Designing a minibinder for a DUF2987 protein

The target is a DUF2987 domain-containing protein from Paraferrimonas, and the sequence shown may be just one domain of it. Its binding site spans several strands and the helices beside them.

Target sequence: MKTTLIGLALIGASFSSAAGTFSLEYGGFYDRLNGLKKAEVNMVEVAFYVRPRASASCELNQVNLVVKKQDTQRTELMIGPDNALLLPFDRQLKSDRALVELDLDGDESSCALAISVQSKPLINPSVDSVWLEQLYQQLDKVYAQYAGFPMKYFRPEAKGLTLLNSSDSDISIESRQRLLSLPAGGQLQLTKQELAEIKPFQVTPSKFKATAWY

Starting binder, 64 residues: MDEELLKLYKRYLFVDLAAADSDDDDVEFVLVNPNLPLKVVYSVRRDEDGKKVISFRFVPKPPP

Co-folded model of the target and the binder:
């Protein structure tokens, strides 16, 4: 990365996006959400997070949805836990080439957009093999939808699931007469074959999620 | 690569916002995430106000 961003061509542009202000085209977000819709799943969501890329700060201060038609319309969006971008699902916004404007304390080189295909928050704190196997299949459907024809038939198969525990308590998981550990703040990867062998276990619903393990 | 980036790279469909440091008007970057079946293709442009705008899309990786 070059440090020659020195105010070369910026004469008269004192209006400058303050350091850390930039935009993403809404269409990229729409396509992720639309693919999810087309996969016709009910256990899976797509979440968008702005997270630190490097040791530098990545503080997300404000998110605006910007539509430039006759006049510029700017709507402040809510920011969820973990700097989640809470975006509408709206084809018209893609057609209008709307922008998702991010206001960051650091610069954009300190940040990454993480797009997570993940389990929806649980209502029931009990997780069992049926839930895990259904989730695996639904996550697979979403990635198949994202790959599209014909690549959906040639893509690699997920090895299994990654279970993620953001609670402060360890979770013991029984699999075929052995104990597995899903530590506080940690993860556990289960192969596709192992999913059927998992005995029911309890989680904190808002502190547990799972993703495909490729 | 620092530890936070490695966690993101292992788990997510990932768009590296460092692309906004490009000096060119329109630049297309392809980032390959070795742990996911998709790769990201993105570009940087400037809007009429001179602000950088990143567009991104995900495409399937070719078979190995």
């Amino acid at each position: 990365m070059k440090t020659t961003l020195i105010g070369l061509a910026l004469i008269g542009a004192s209006f400058s996006s303050a350091a850390g202000t930039f935009s993403l085209e809404y269409g990229g977000f729409y396509d992720r959400l639309n693919g999810l819709k087309k996969a016709e799943v009910n256990m899976v969501e797509v979440a968008f997070y702005v997270r630190p890329r490097a040791s530098a700060s990545c503080e997300l201060n404000q998110v605006n949805l910007v539509v430039k038609k006759q006049d510029t319309q700017r709507t402040e969006l809510m920011i969820g836990p973990d700097n989640a971008l809470l975006l509408p699902f709206d084809r018209q916004l893609k057609s209008d080439r709307a922008l998702v404007e991010l206001d960051l304390d650091g610069d954009e080189s300190s940040c990454a957009l993480a797009i997570s295909v993940q389990s929806k928050p649980l209502i029931n704190p009990s997780v069992d093999s049926v839930w895990l196997e259904q989730l695996y299949q639904q996550l697979d459907k979403v990635y198949a939808q994202y790959a599209g024809f014909p690549m959906k038939y040639f893509r690699p198969e997920a090895k299994g699931l990654t279970l993620l525990n953001s609670s402060d308590s360890d979770i013991s998981i029984e699999s075929r007469q052995r104990l597995l550990s899903l530590p506080a703040g940690g993860q556990l990867q289960l192969t596709k074959q192992e999913l059927a062998e998992i005995k029911p276990f309890q989680v904190t619903p808002s502190k547990f999620k799972a993703t495909a393990w490729y | 690569m620092d530890e936070e980036l490695l966690k993101l790279y292992k788990r997510y469909l990932f768009v590296d916002l460092a692309a906004a440091d490009s000096d060119d008007d329109d630049v297309e970057f392809v980032l390959v995430n070795p742990n996911l079946p998709l790769k990201v293709v993105y570009s940087v442009r400037r809007d009429e106000d001179g602000k950088k705008v990143i567009s991104f899309r995900f495409v399937p990786k070719p078979p190995p």

Nothing here is measured: all structures and effects on binding are computer predictions. Every substitution is in the binder. Each mutant is built on, and compared with, the working design, meaning the best one so far.

Mutant 1. Problem: With Leu8Arg + Ala18Pro, is predicted binding tightened or loosened? Solution: Seemingly neither. Arg8 loses leucine's contact with target Arg51, and Pro18 meets target Phe22 in place of Arg53 and Ser109. The binder also repositions, which blurs the effect of each substitution. The starting binder remains the working design.

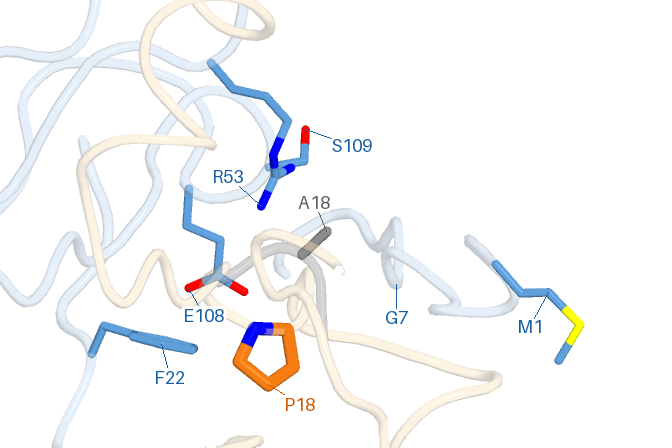
Ala18Pro near target Phe22, Arg53 and Ser109, with the old side chain gray, the new one orange and target residues blue. Only one of the repeated predictions is pictured each time, with dashes for its possible hydrogen bonds; the description keeps to bonds found in a majority of the models.

Mutant 2. Problem: Val15Glu would impair predicted recognition of the target. True? Solution: Not true; it stays about steady. Val15 lies against target Leu113 and shares a backbone hydrogen bond with it, whereas Glu15 has no lasting partner. The binder settles differently, and new contacts with target Arg32, Tyr146 and Met151 may compensate. Valine stays.

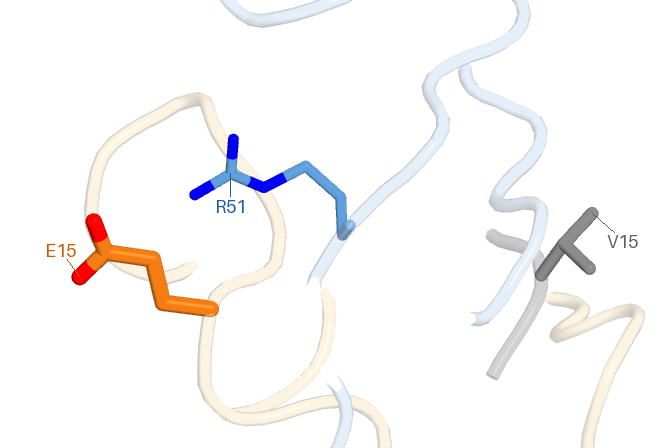
Val15Glu near target Arg51, with the old binder overlaid on the new pose.

Mutant 3. Problem: Is Ala18Gln + Phe56Leu harmful or helpful to predicted binding? Solution: Harmful, apparently. Phe56 fills a largely hydrophobic patch formed by target Leu24, Gly28, Phe29, Leu113 and Ile115, but the smaller leucine reaches only Leu24. Gln18 loses alanine's contacts with target Arg53 and Ser109, and the binder shifts. Either substitution could be responsible, and neither is kept.

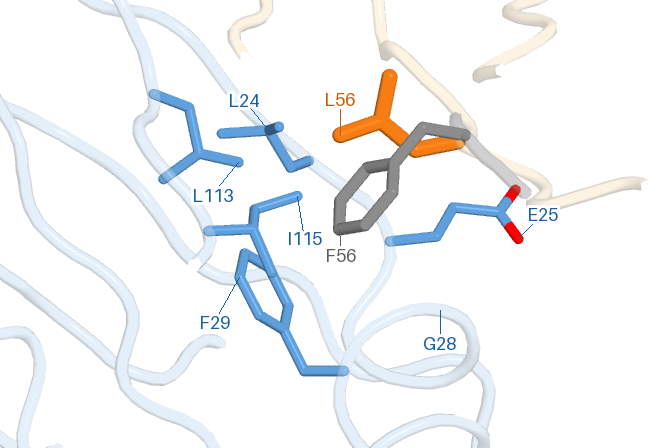
Phe56Leu among target Leu24, Gly28, Phe29, Leu113 and Ile115.

Mutant 4. Problem: Does Val53Tyr strengthen binding to the target? Solution: Yes, stronger binding is predicted. This position on the binder's fourth strand already touches target Glu25 and Leu99, and tyrosine adds Ser23. The broad ring probably covers this surface better than valine does. The binder also moves, and its Ser55 gains a hydrogen bond to target Glu25. This becomes the working design.

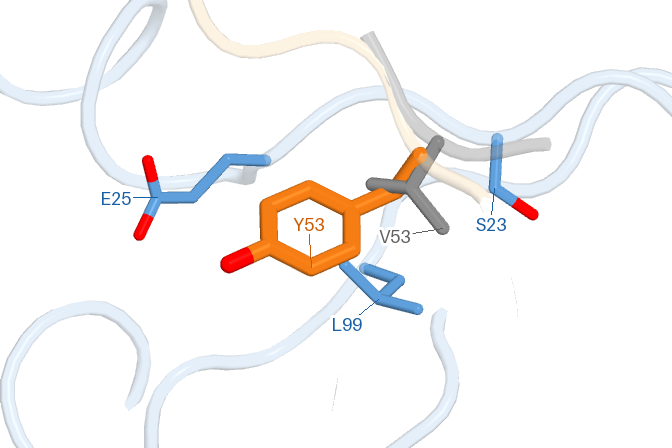
Val53Tyr beside target Ser23, Glu25 and Leu99.

Mutant 5. Problem: With Ala18Pro + Glu28Asn, is predicted binding tightened or loosened? Solution: Greatly loosened, by the look of it. Pro18, in the binder's second helix, trades target Ser109 for Phe22, while binder Ala20 loses Phe22 and binder Phe56 loses target Ile115. Position 28 has no stable target contact before or after. Since Mutant 1 tolerates proline, the size of this drop is hard to assign. Both substitutions are discarded.

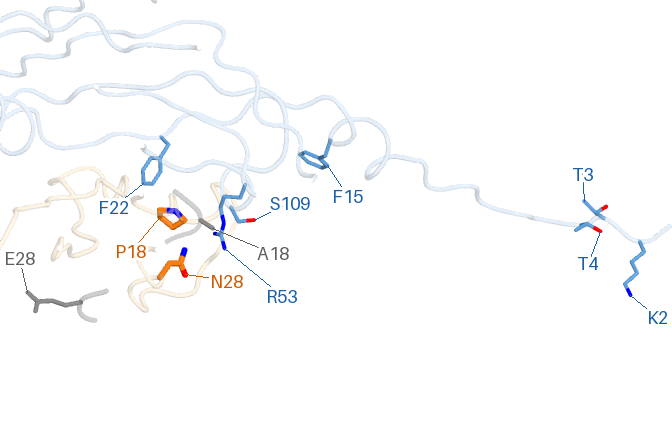
Ala18Pro + Glu28Asn, with target residues including Phe22, Arg53 and Ser109.

Mutant 6. Problem: Arg11Asn + Leu13His would impair recognition of the target. True? Solution: Not true; recognition is predicted to improve. Position 11, in a loop, moves from target Leu164 to Thr211. His13 keeps leucine's backbone hydrogen bond to target Ile115 and adds a hydrogen bond to target Tyr143. Histidine's polar ring plausibly suits that tyrosine, though the gain belongs to the pair. Both join the working design.

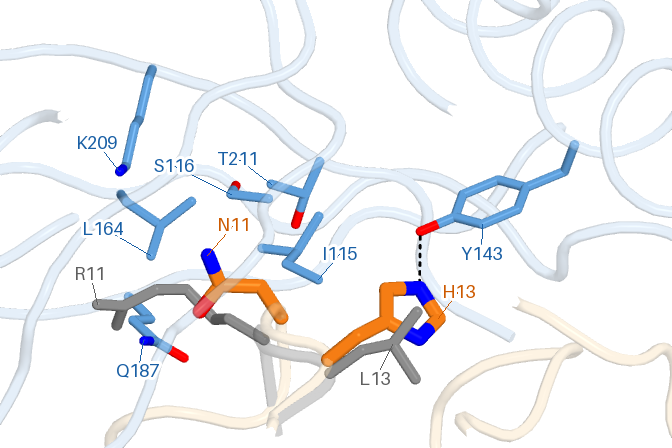
Arg11Asn + Leu13His near target Ile115, Tyr143, Leu164 and Thr211.

Mutant 7. Problem: Is Leu17Ile + Phe56Gln harmful or helpful to predicted binding? Solution: Harmful, apparently. Ile17 retains target Phe22, Cys111 and Ala112, losing only Leu24. Polar Gln56 gives up all of phenylalanine's patch except target Gly28. That echoes Mutant 3 and suggests the patch needs a large hydrophobic group, although neither mutant isolates position 56. The working design is unchanged.

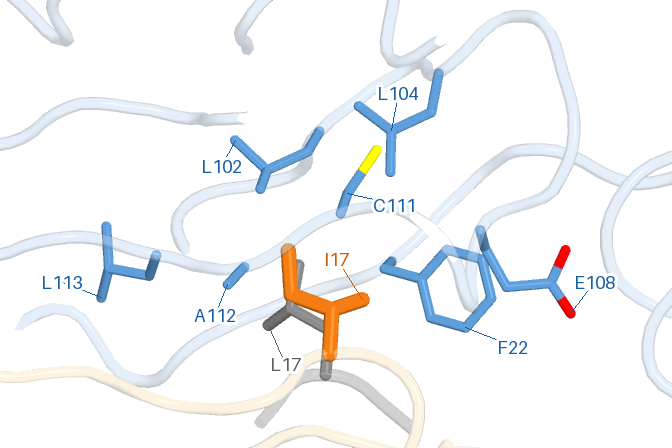
Leu17Ile near target Phe22, Cys111 and Ala112.

Mutant 8. Problem: Does Lys52Arg + Ser55Asn strengthen binding to the target? Solution: No, predicted binding stays about the same. Lysine and arginine are both positive, and each only grazes target Ser23. Asn55 loses serine's hydrogen bond to target Glu25, so that bond seems dispensable. Neither substitution is adopted.

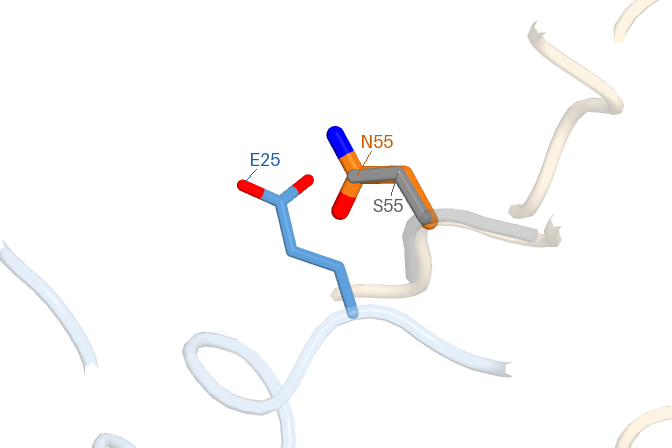
Ser55Asn beside target Glu25.

Mutant 9. Problem: With Leu8Asn + Leu38Phe, is predicted binding tightened or loosened? Solution: Seemingly neither. In this working design, position 8 has no regular partner as leucine or asparagine. Phe38 rests on the same helical target residues as leucine, Tyr143, Tyr146 and Ala147, so either hydrophobic side chain appears adequate. Both leucines stay.

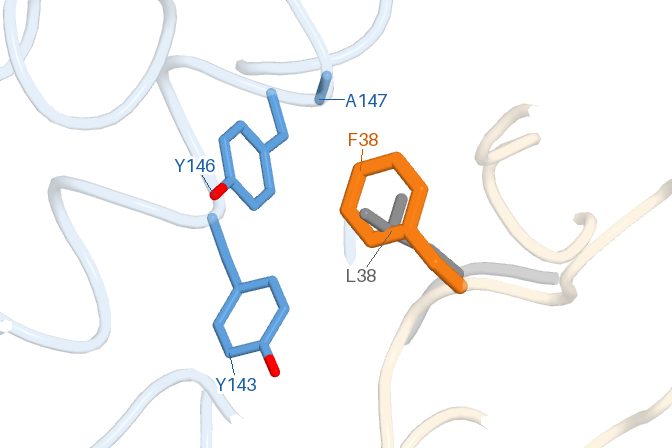
Leu38Phe against target Tyr143, Tyr146 and Ala147.

Mutant 10. Problem: Lys10Ser + Leu31Glu + Pro60Leu + Pro63Trp would impair predicted recognition of the target. True? Solution: Not true; it holds roughly steady. Ser10 turns a glancing contact with target Gln187 into a hydrogen bond, and Glu31 forms a new salt bridge with target Arg53. Leu60 keeps target Met151 but loses Ala147, while Trp63 keeps target Phe154 and exchanges Met151 for Arg155 and Pro156. Gains and losses may cancel, and none of these substitutions is kept.

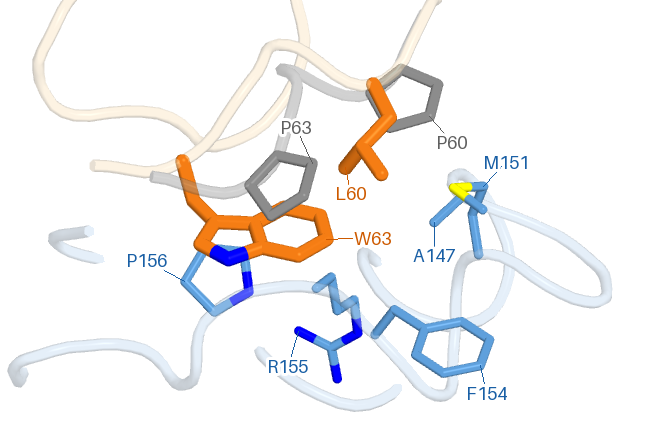
Pro60Leu + Pro63Trp near target Ala147, Met151, Phe154 and Pro156, with the old binder overlaid on the new pose.

Mutant 11. Problem: Is His13Phe harmful or helpful to predicted binding? Solution: Neither, apparently. Phenylalanine preserves the backbone hydrogen bond to target Ile115. It cannot hydrogen-bond to target Tyr143 as histidine does, but it nestles against both residues. Ring contact can probably stand in for the polar bond. Histidine stays.

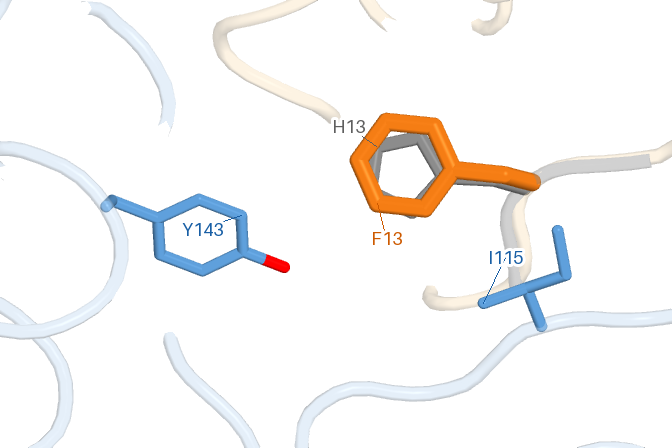
His13Phe beside target Ile115 and Tyr143.

Mutant 12. Problem: Does Leu5Ile + Leu31Ile strengthen binding to the target? Solution: No, the model expects about the same binding. Ile5, in the first helix, loses leucine's contact with target Arg53, which seems to matter little. Position 31 has no consistent target partner with either side chain. The working design stands.

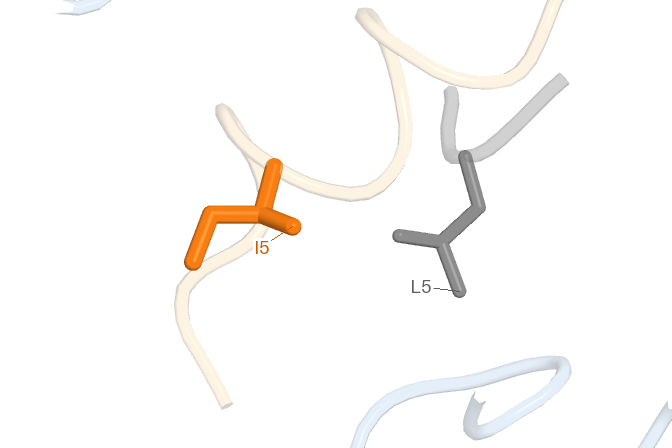
Leu5Ile, with the old binder overlaid on the new pose and no target residue near enough to draw.

Mutant 13. Problem: With Tyr12Glu + Phe14Val, is predicted binding tightened or loosened? Solution: Tightened, by the look of it. Glu12 replaces tyrosine's hydrogen bond to target Arg51 with a salt bridge, keeping Ala114 and Ser116 but losing Tyr49. Phe14 leans on target Ala112 and Ala114, whereas Val14 only brushes Ala112 and Leu113. Nearby, binder Tyr9 gains a hydrogen bond to the backbone of target Pro52. Charge pairing is an attractive explanation, but the smaller valine may also let the binder settle. Both enter the working design.

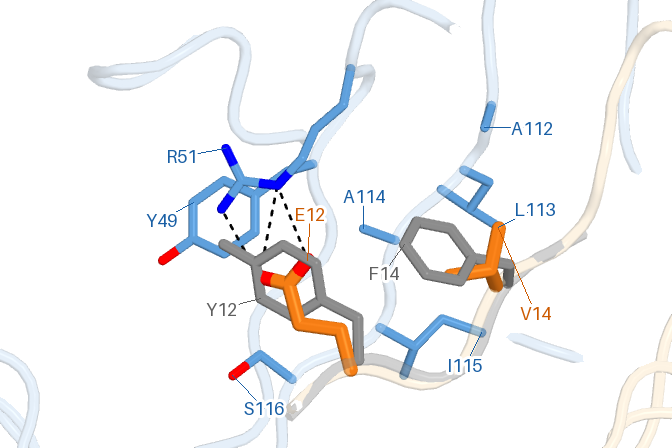
Tyr12Glu + Phe14Val near target Tyr49, Arg51, Ala112, Ala114 and Ser116.

Mutant 14. Problem: His13Arg would impair recognition of the target. True? Solution: True; the predicted impairment is large. The backbone hydrogen bond to target Ile115 survives, but arginine loses both the hydrogen bond and the close fit to target Tyr143. Binder positions 8, 17 and 18 also shed contacts. Given that phenylalanine is tolerated, this spot probably prefers a compact ring to a long, charged chain. His13 remains.

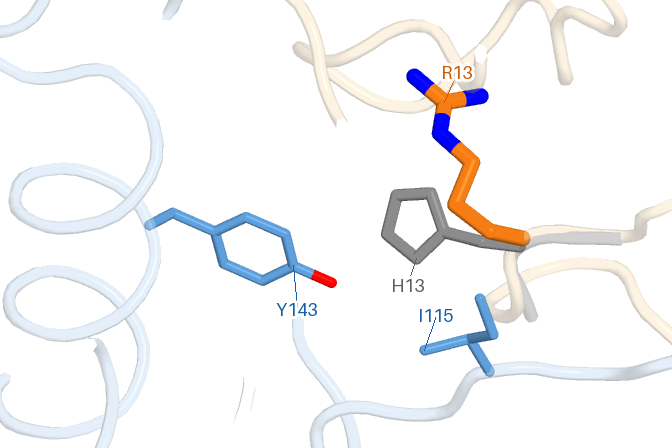
His13Arg beside target Ile115 and Tyr143.

Mutant 15. Problem: Is Ala18Pro on its own harmful or helpful to predicted binding? Solution: Harmful, apparently. Proline keeps target Arg53 but loses Ser109, and binder Leu17 and Ala20 both let go of target Glu108. Its rigid ring may alter how the second helix sits, at a cost that seems to depend on context, given Mutants 1 and 5. Alanine is retained.

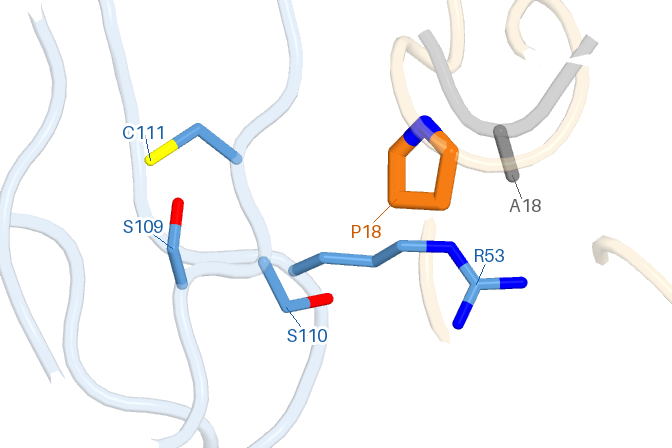
Ala18Pro near target Arg53 and Ser109.

Mutant 16. Problem: Does Lys10Pro + Asp21Gln + Ser22Thr + Ser43Thr strengthen binding to the target? Solution: Yes, it is predicted to. Gln21 sits against target Ser109, which aspartate only skims, and removes a negative charge near target Glu108. Pro10, like lysine, hardly meets target Gln187, and positions 22 and 43 have no lasting target contact before or after. Gln21 offers the clearest explanation but is not tested alone. All are carried forward.

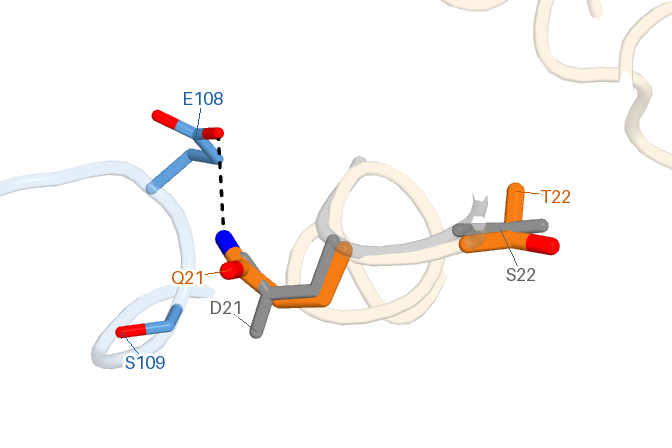
Asp21Gln + Ser22Thr near target Glu108 and Ser109.

Mutant 16 is the best design overall, combining the substitutions of Mutants 4, 6, 13 and 16. It is predicted to bind far better than the starting binder, and its interface is modelled with confidence.

Final sequence: MDEELLKLYPNEHVVDLAAAQTDDDDVEFVLVNPNLPLKVVYTVRRDEDGKKYISFRFVPKPPP

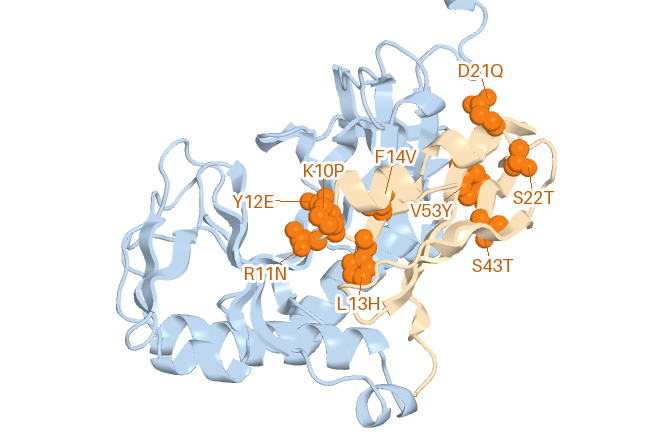
The final complex, with the target pale blue, the binder pale orange and side chains that differ from the start as orange spheres.

What does this target want? The predictions favor a binder anchored by backbone hydrogen bonds along two stretches: His13, Val15 and Leu17 pair with target Ile115, Leu113 and Cys111, and Ile54 pairs with target Ser23 and Glu25. On that frame they favor a large hydrophobic ring at binder position 56 for the patch around target Phe29, tyrosine at 53 over target Leu99, histidine or phenylalanine at 13 beside target Tyr143, and leucine or phenylalanine at 38 against target Tyr146.

Around this core, the favored design has acidic Glu12 and Asp16 facing target Arg51 and Arg53, with small Ala18 and neutral Gln21 by target Ser109. Support for Glu12 and Gln21 comes only from combined substitutions. The predictions argue against arginine at 13 and proline at 18 and, less directly, against a smaller or polar side chain at 56.